The starting design was an 88-residue helical minibinder modelled against a DUF1493 family protein from Comamonadaceae. Its first, second and fourth helices sat around a short, largely hydrophobic target helix. A structure prediction model produced all structures and binding outcomes described here, and none was measured.

Target sequence: MVSSSDLWEQLVQLASNIDSVGLRQLGRRITYTRDTELVKDLGLTGDDAFQFMEDFASRFNVMTGDYRSEDYFEPEGLWLLSAFRKKKATTPVTLGMLLLAARDGIWDKNRLEQAYYRKEYD

Starting binder sequence: SIYEGLSEEPAENVRALQRHPPSRRKARRYTRAFRKEVAKIAREAGASPATRREFERIFRAMERAQTPEEWIEAFAELNRALSRLLSQ

This is the structural model for those sequences.
Amino acid sequence: MVSSSDLWEQLVQLASNIDSVGLRQLGRRITYTRDTELVKDLGLTGDDAFQFMEDFASRFNVMTGDYRSEDYFEPEGLWLLSAFRKKKATTPVTLGMLLLAARDGIWDKNRLEQAYYRKEYD
Amino acid sequence: SIYEGLSEEPAENVRALQRHPPSRRKARRYTRAFRKEVAKIAREAGASPATRREFERIFRAMERAQTPEEWIEAFAELNRALSRLLSQ
Repeated sequence: MVSSSDLWEQLVQLASNIDSVGLRQLGRRITYTRDTELVKDLGLTGDDAFQFMEDFASRFNVMTGDYRSEDYFEPEGLWLLSAFRKKKATTPVTLGMLLLAARDGIWDKNRLEQAYYRKEYD
Repeated sequence: SIYEGLSEEPAENVRALQRHPPSRRKARRYTRAFRKEVAKIAREAGASPATRREFERIFRAMERAQTPEEWIEAFAELNRALSRLLSQ
């Protein structure tokens, strides 16, 4: 079984390959934590977010479970019109949630939401 | 200024775009998504033909934008038009 620290290192490596992260690292090293959010902190939205989640699931052999992209990500750019739309209840996705899902081998929305609420992913 | 007529949240979104301008490809994807969402908003709000023409003019400006700055200016104008529509 791969250790939690090995999974974390692999996860950070995957996250570091995101184009928007690469631009930020040209000037400063980014610190990744369990609370790092894919959307807010790493700039993942729309089709790029959908592709990243697919790559994550494939790389870490995570079964879909009850994952639905619309629970976490909006279509390309619509967050920019948030002032004119009813607030859509989406849960942030953090690297800690991804770590937990990788350890579980399946996406469990309720378990991951509880981990997010408690900030406890290990 | 570009911020004139913008409430706090739209103004912050404009600032975010100025800090991290979209690539041309991403701007085109945003514009397409905005067209669909604004059409839904306009329909639900009962927008007049004049208001719908105003949105179409703005979207054409977004599509013709040659620089990120031009695209962001059109985005700000879209927000002002939406504010006017929804404040009625």

Binder L17, Y30, F34 and F75 converged on target L80, while P10, N79, L82 and L86 covered target F84. Binder K26 and R29 formed salt bridges with an acidic patch comprising target D48 and E76. Below, target residues are always labelled as such, and all others belong to the binder. Each variant was built on and compared with the incumbent, the best design up to that point.

The first variant was E9H+E37N+N79S. E9 had hydrogen-bonded to target S82, E37 had formed a salt bridge with target R85, and N79 had rested on target F84. The prediction read as a probable loss in affinity. No reliable binding arrangement emerged, although removing the salt bridge and shrinking a neighbour of target F84 were both possible causes.

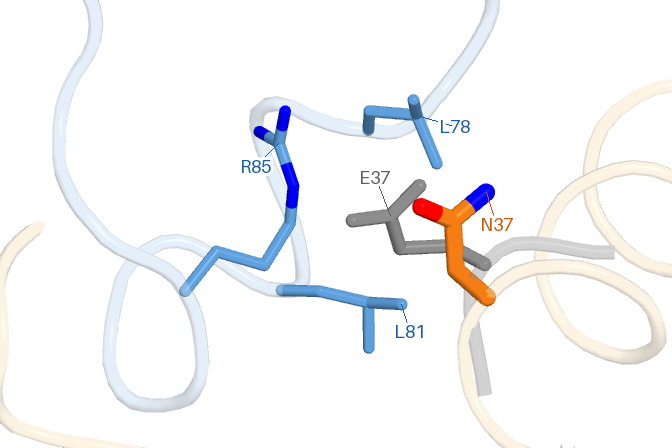
E37N is shown near target L78, L81 and R85, with the old side chain gray, the new one orange and target residues blue. Here and below, any dashes link polar atoms that lie close in one sampled model; the description keeps to bonds found in a majority of the models.

L17Q+F75Y+L78Y changed two residues that lay against target L80 and one that grazed target L81. The modelled interface was plausibly less stable, and the binder could not be placed with confidence. All three substitutions brought polar groups toward target leucines, which offer no side-chain hydrogen-bonding partners.

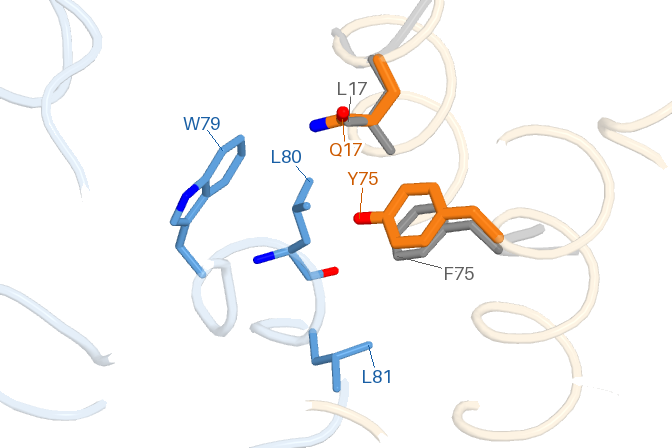
F75Y and L17Q are overlaid on the earlier pose beside target W79, L80 and L81.

In P10A+H20N+N79L, P10 had contacted target A83 and F84, the loop residue H20 had lacked a consistent partner, and N79 had lain on target F84. The computed result was an improvement, and this variant became the incumbent. N20 hydrogen-bonded to the backbone of target D41, L79 kept the contact with target F84, and A10 only brushed target A83. The new polar anchor and a better match of leucine to the aromatic ring may both have helped.

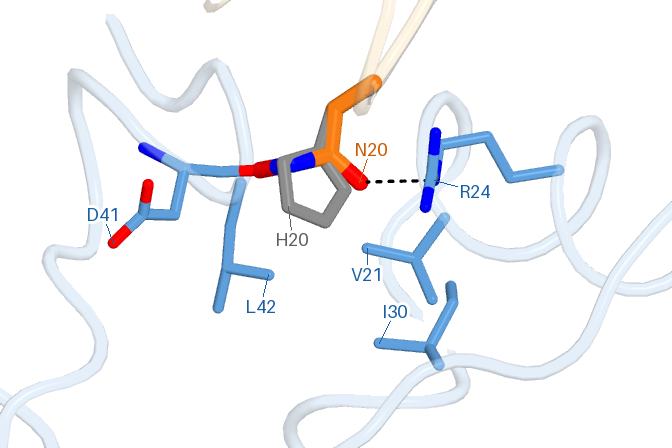
H20N is shown near target R24, D41 and L42, with the old binder overlaid on the new pose.

S7A+S23V+Y30L altered two loop serines at the margin, along with Y30, which had hydrogen-bonded to the target G43 backbone and touched target E76, G77 and L80. The variant showed poorer predicted binding. A7 and V23 made no lasting contacts, and L30 retained only target E76 and G77. The shorter side chain may have given up contacts without compensation, though the serines could also have mattered.

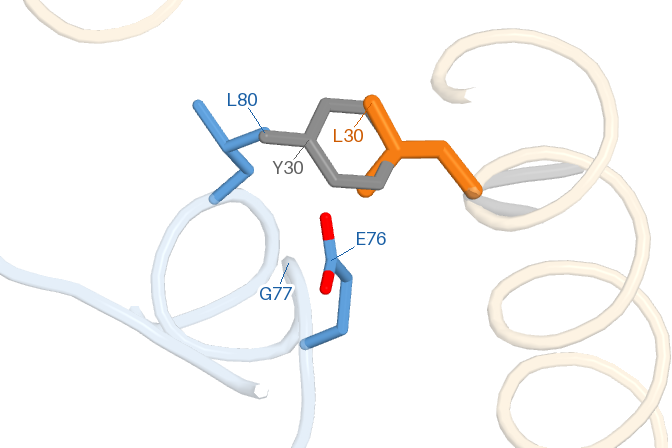
Y30L is shown near target E76, G77 and L80, with the old binder overlaid on the new pose.

R19L+K26R+L82S replaced the salt-bridge partners of target D41 and D48, respectively, and a leucine on target F84. Recognition of the target was expected to deteriorate. L19 disengaged, while S82 still touched target F84. R26 paired with target E76, giving up both target D48 and a hydrogen bond to the target T45 backbone, which suggested that positive charge alone did not reproduce the lysine's fit.

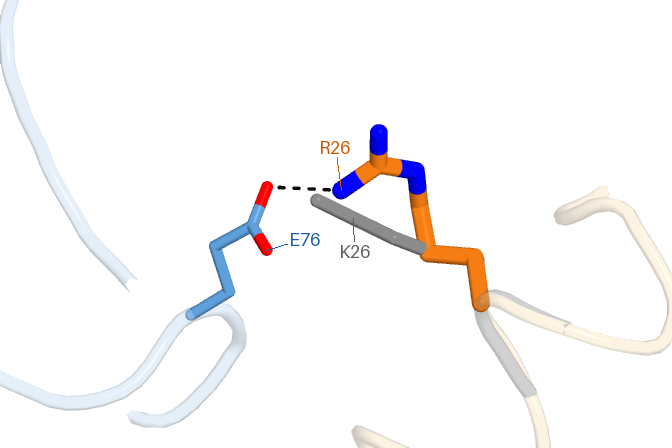
K26R is shown beside target E76, with the old binder overlaid on the new pose.

In E9D+E12R+K26V, E9 had engaged target S82 and A83, E12 had skimmed target K40, and K26 had held target T45 and D48. With these applied, predicted binding was reduced. The binder shifted, and although D9 hydrogen-bonded to target S82 and A83, neither R12 nor V26 found a partner. Losing the lysine's charge at the acidic patch was a likely contributor.

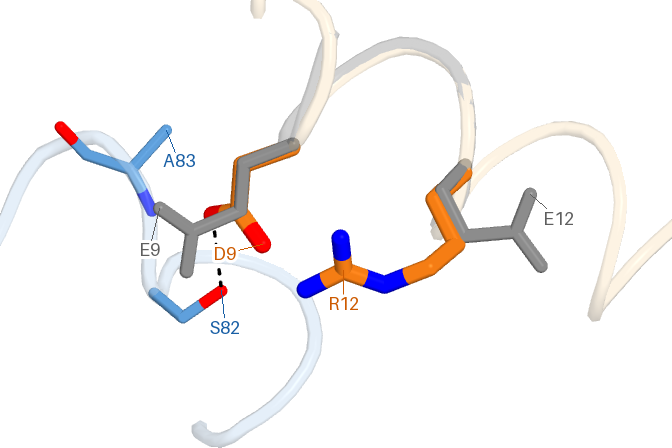
E9D and E12R are shown with target S82 and A83, with the old binder overlaid on the new pose.

N13L+F34N+L82V followed. N13 had touched target W79 and hydrogen-bonded to target S82 and the target L80 backbone, F34 had covered target L80 and L81, and L82 had met target F84. The model pointed to a probable loss in affinity and gave no dependable pose. A small amide in place of F34 may have left the target leucines poorly covered.

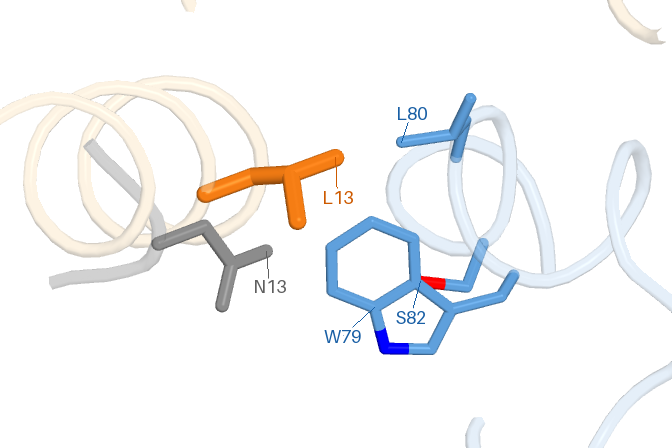
N13L is shown beside target W79, L80 and S82.

N13L+Y30M+R52A replaced the same asparagine, the tyrosine spanning target G43, E76, G77 and L80, and a helix 3 arginine outside the interface. The predicted interface was plausibly far more stable, and the variant took over as incumbent. The binder repositioned, with L13 against target W79, L80 and A83, M30 against target E76, and A52 still unengaged. L17 gained target W79, and N20 reached target K40 and G43. Nonpolar packing around the tryptophan may have outweighed the lost hydrogen bonds. Evidently N13L could be accommodated, which cast suspicion on its partners in the previous variant.

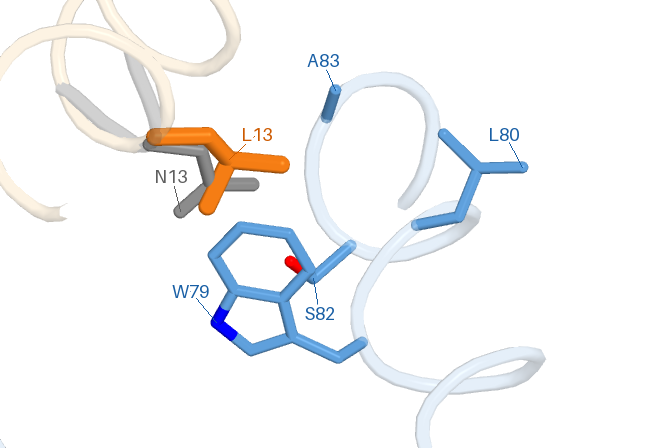
N13L is shown near target W79, L80, S82 and A83, with the old binder overlaid on the new pose.

M30Y+K36Q+L86A restored the tyrosine where M30 had touched target E76, changed the unengaged K36, and shortened a leucine on target F84. The computed outcome was a large regression from the incumbent. No convincing complex formed. The rigid ring may have suited the new arrangement poorly, or alanine may have left target F84 exposed.

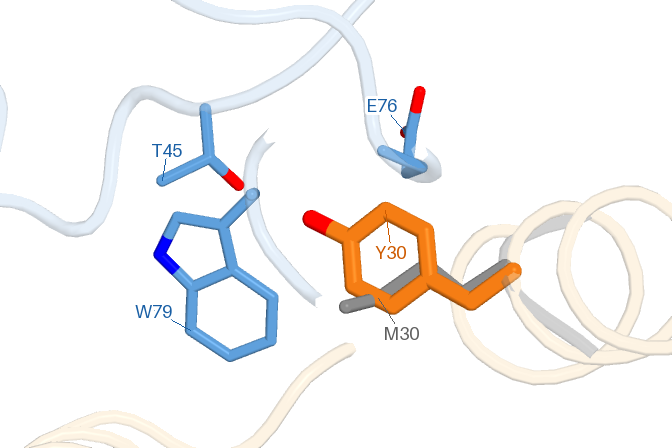
M30Y is overlaid on the earlier pose near target T45, E76 and W79.

R19D+P21L+M30Y combined the same reversion with substitutions at R19, which had grazed target R24 and K40, and P21, which had grazed target S20 and L23. This variant showed much poorer predicted binding. D19 and L21 made no stable contacts, and the binder shifted. Y30 regained target G77 and L80, while L17 moved from target W79 back to target L80. This partial return to the earlier arrangement implicated the tyrosine without isolating it.

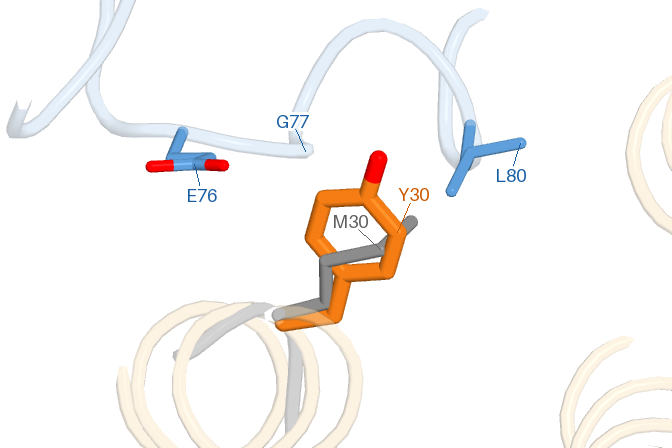
M30Y is shown near target E76, G77 and L80, with the old binder overlaid on the new pose.

In A16I+I41M+L82A, A16 had lacked a steady partner, I41 had contacted target L81, and L82 had touched target L80 and F84. Recognition was predicted to improve, and the variant became the incumbent. I16 reached target K40 and W79, and M30 also gained target W79. M41 only brushed target L81, and A82 still met target F84. The larger residue at position 16 probably filled space beside the tryptophan, though its effect was not separated from the others.

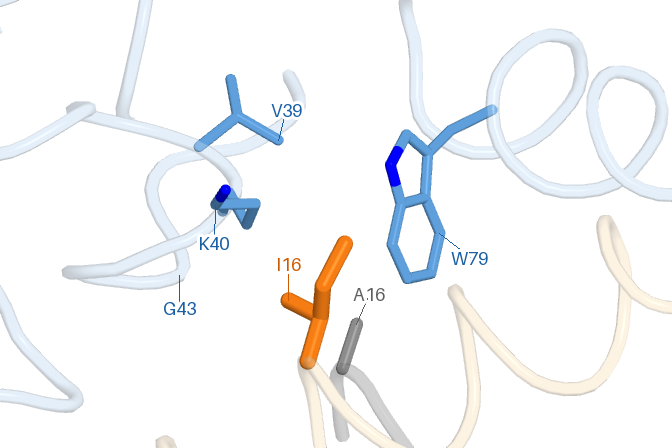
A16I is shown beside target V39, K40, G43 and W79.

P21D+A33Q+L86A changed a proline lightly touching target S20, L23 and R24, an alanine on target E76, and the leucine on target F84. With these in place, modelled binding was greatly reduced. D21 nevertheless formed a salt bridge with target R24, and Q33 stayed on target E76, whereas A86 lost its contact. Uncovering target F84, or loosening the loop by removing proline, may have cost more than the ion pair supplied.

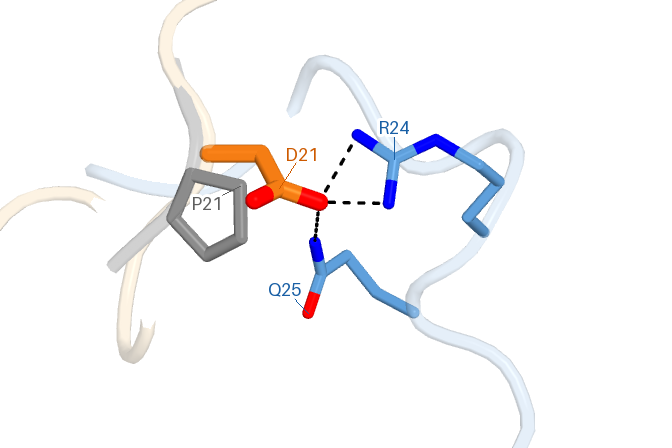
P21D is shown beside target R24 and Q25.

P21L+F34E+S83I altered the same proline, the phenylalanine on target E76 and L80, and a serine at the edge of target F84. The prediction indicated a probable large loss in affinity, with no trustworthy placement. Glutamate would have put a negative charge beside both an acid and a leucine, a plausible mismatch.

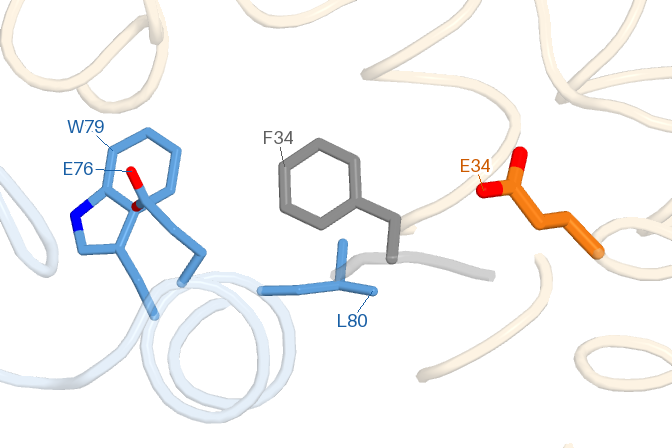
F34E is overlaid on the earlier pose near target E76, W79 and L80.

In I16K+L17F+L78M, I16 and L17 had both lain against target W79, I16 had also touched target K40, and L78 had met target L80. The computed interface was plausibly far less stable, and the pose was unresolved. K16 may have been repelled by target K40, while F17 may have crowded the tryptophan.

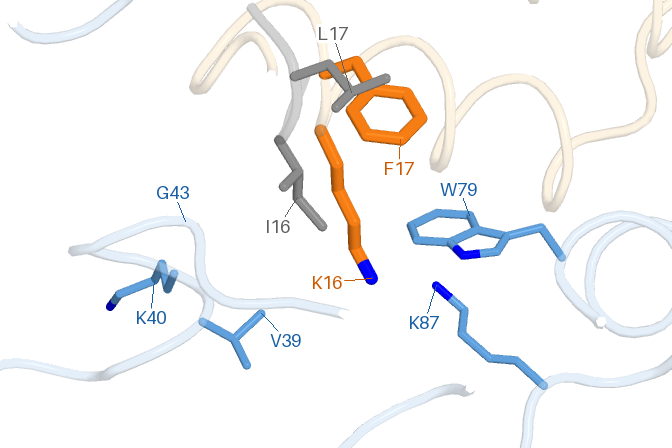
I16K and L17F are shown near target K40, G43 and W79.

E9F+L13Y+N20R enlarged three residues. E9 had contacted target A83 and K86, L13 had covered target W79 and A83, and N20 had hydrogen-bonded to target R24 and the target D41 backbone. The predicted result was a large regression, without a credible docking. The aromatic rings may have been too bulky, and R20 would have faced the like charge of target R24.

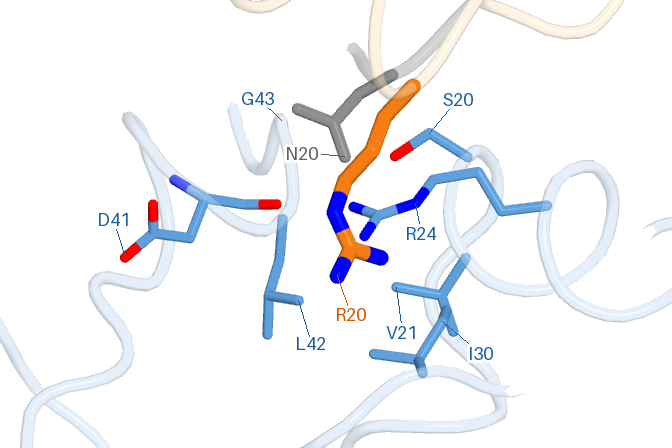
N20R is overlaid on the earlier pose near target R24, D41, L42 and G43.

E9W+N20Q+K26N revisited E9 and N20 and replaced K26, which had engaged target D19, T45 and D48. The variant showed far poorer computed binding, and the model did not settle on a complex. Glutamine's extra length may have misplaced the amide, and N26 could not form the salt bridge.

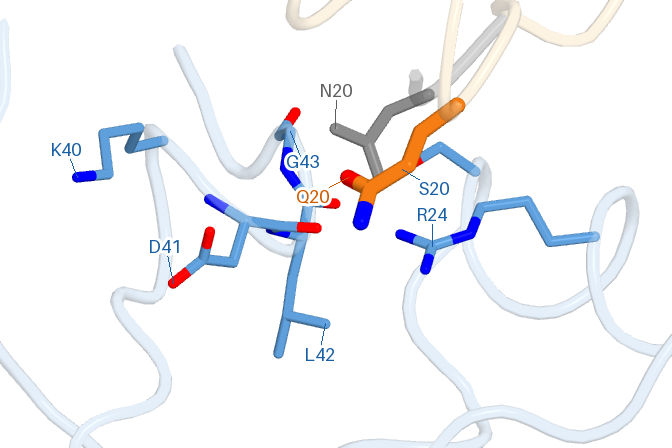
N20Q is overlaid on the earlier pose near target R24, K40, D41 and G43.

In R19L+P22I+L79K, R19 had hydrogen-bonded to the target K40 backbone, P22 had skimmed target D19 and L23, and L79 had rested on target F84. Recognition was expected to deteriorate sharply. No well-defined pose remained to explain this, but lost hydrogen bonding, a looser loop and a charge in the nonpolar patch were all candidates.

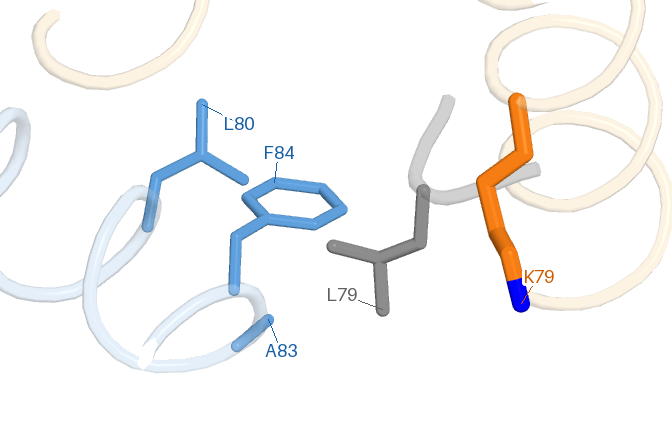
L79K is overlaid on the earlier pose near target L80, A83 and F84.

The best design overall carried P10A+N13L+A16I+H20N+Y30M+I41M+R52A+N79L+L82A. It had a confidently modelled interface and far better predicted binding than the starting design.

Final binder sequence: SIYEGLSEEAAELVRILQRNPPSRRKARRMTRAFRKEVAKMAREAGASPATAREFERIFRAMERAQTPEEWIEAFAELLRAASRLLSQ

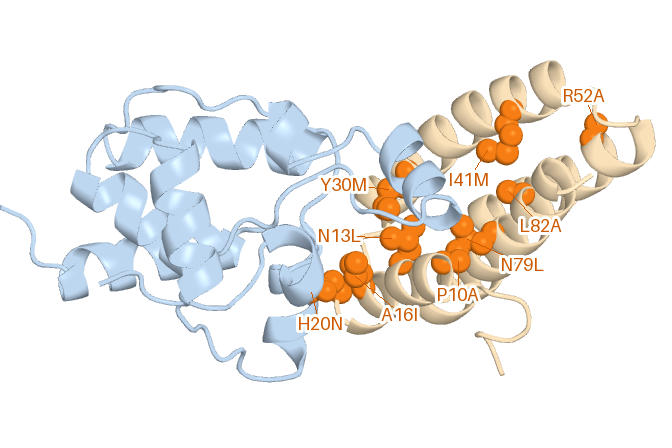
The final complex is shown with the target pale blue, the binder pale orange and the side chains that differ from the start as orange spheres.

Because substitutions came in threes, preferences at single positions remained inferences. The predictions favored nonpolar cover for the target's hydrophobic helix: aliphatic L13, I16 and L17 with flexible M30 around target W79, F34, F75 and L78 on target L80, and L79 and L86 on target F84, where alanine sufficed at position 82. Beside this core, they favored a short amide at position 20 for target R24 and D41, arginine at 19 for the target K40 backbone, and lysine at 26 for target T45 and D48, with R29 sharing that acid. They weighed against variants that put polar or charged groups into the core, added aromatic bulk at 9, 13 or 17, restored tyrosine at 30, shortened L86, or replaced the loop prolines at 21 and 22.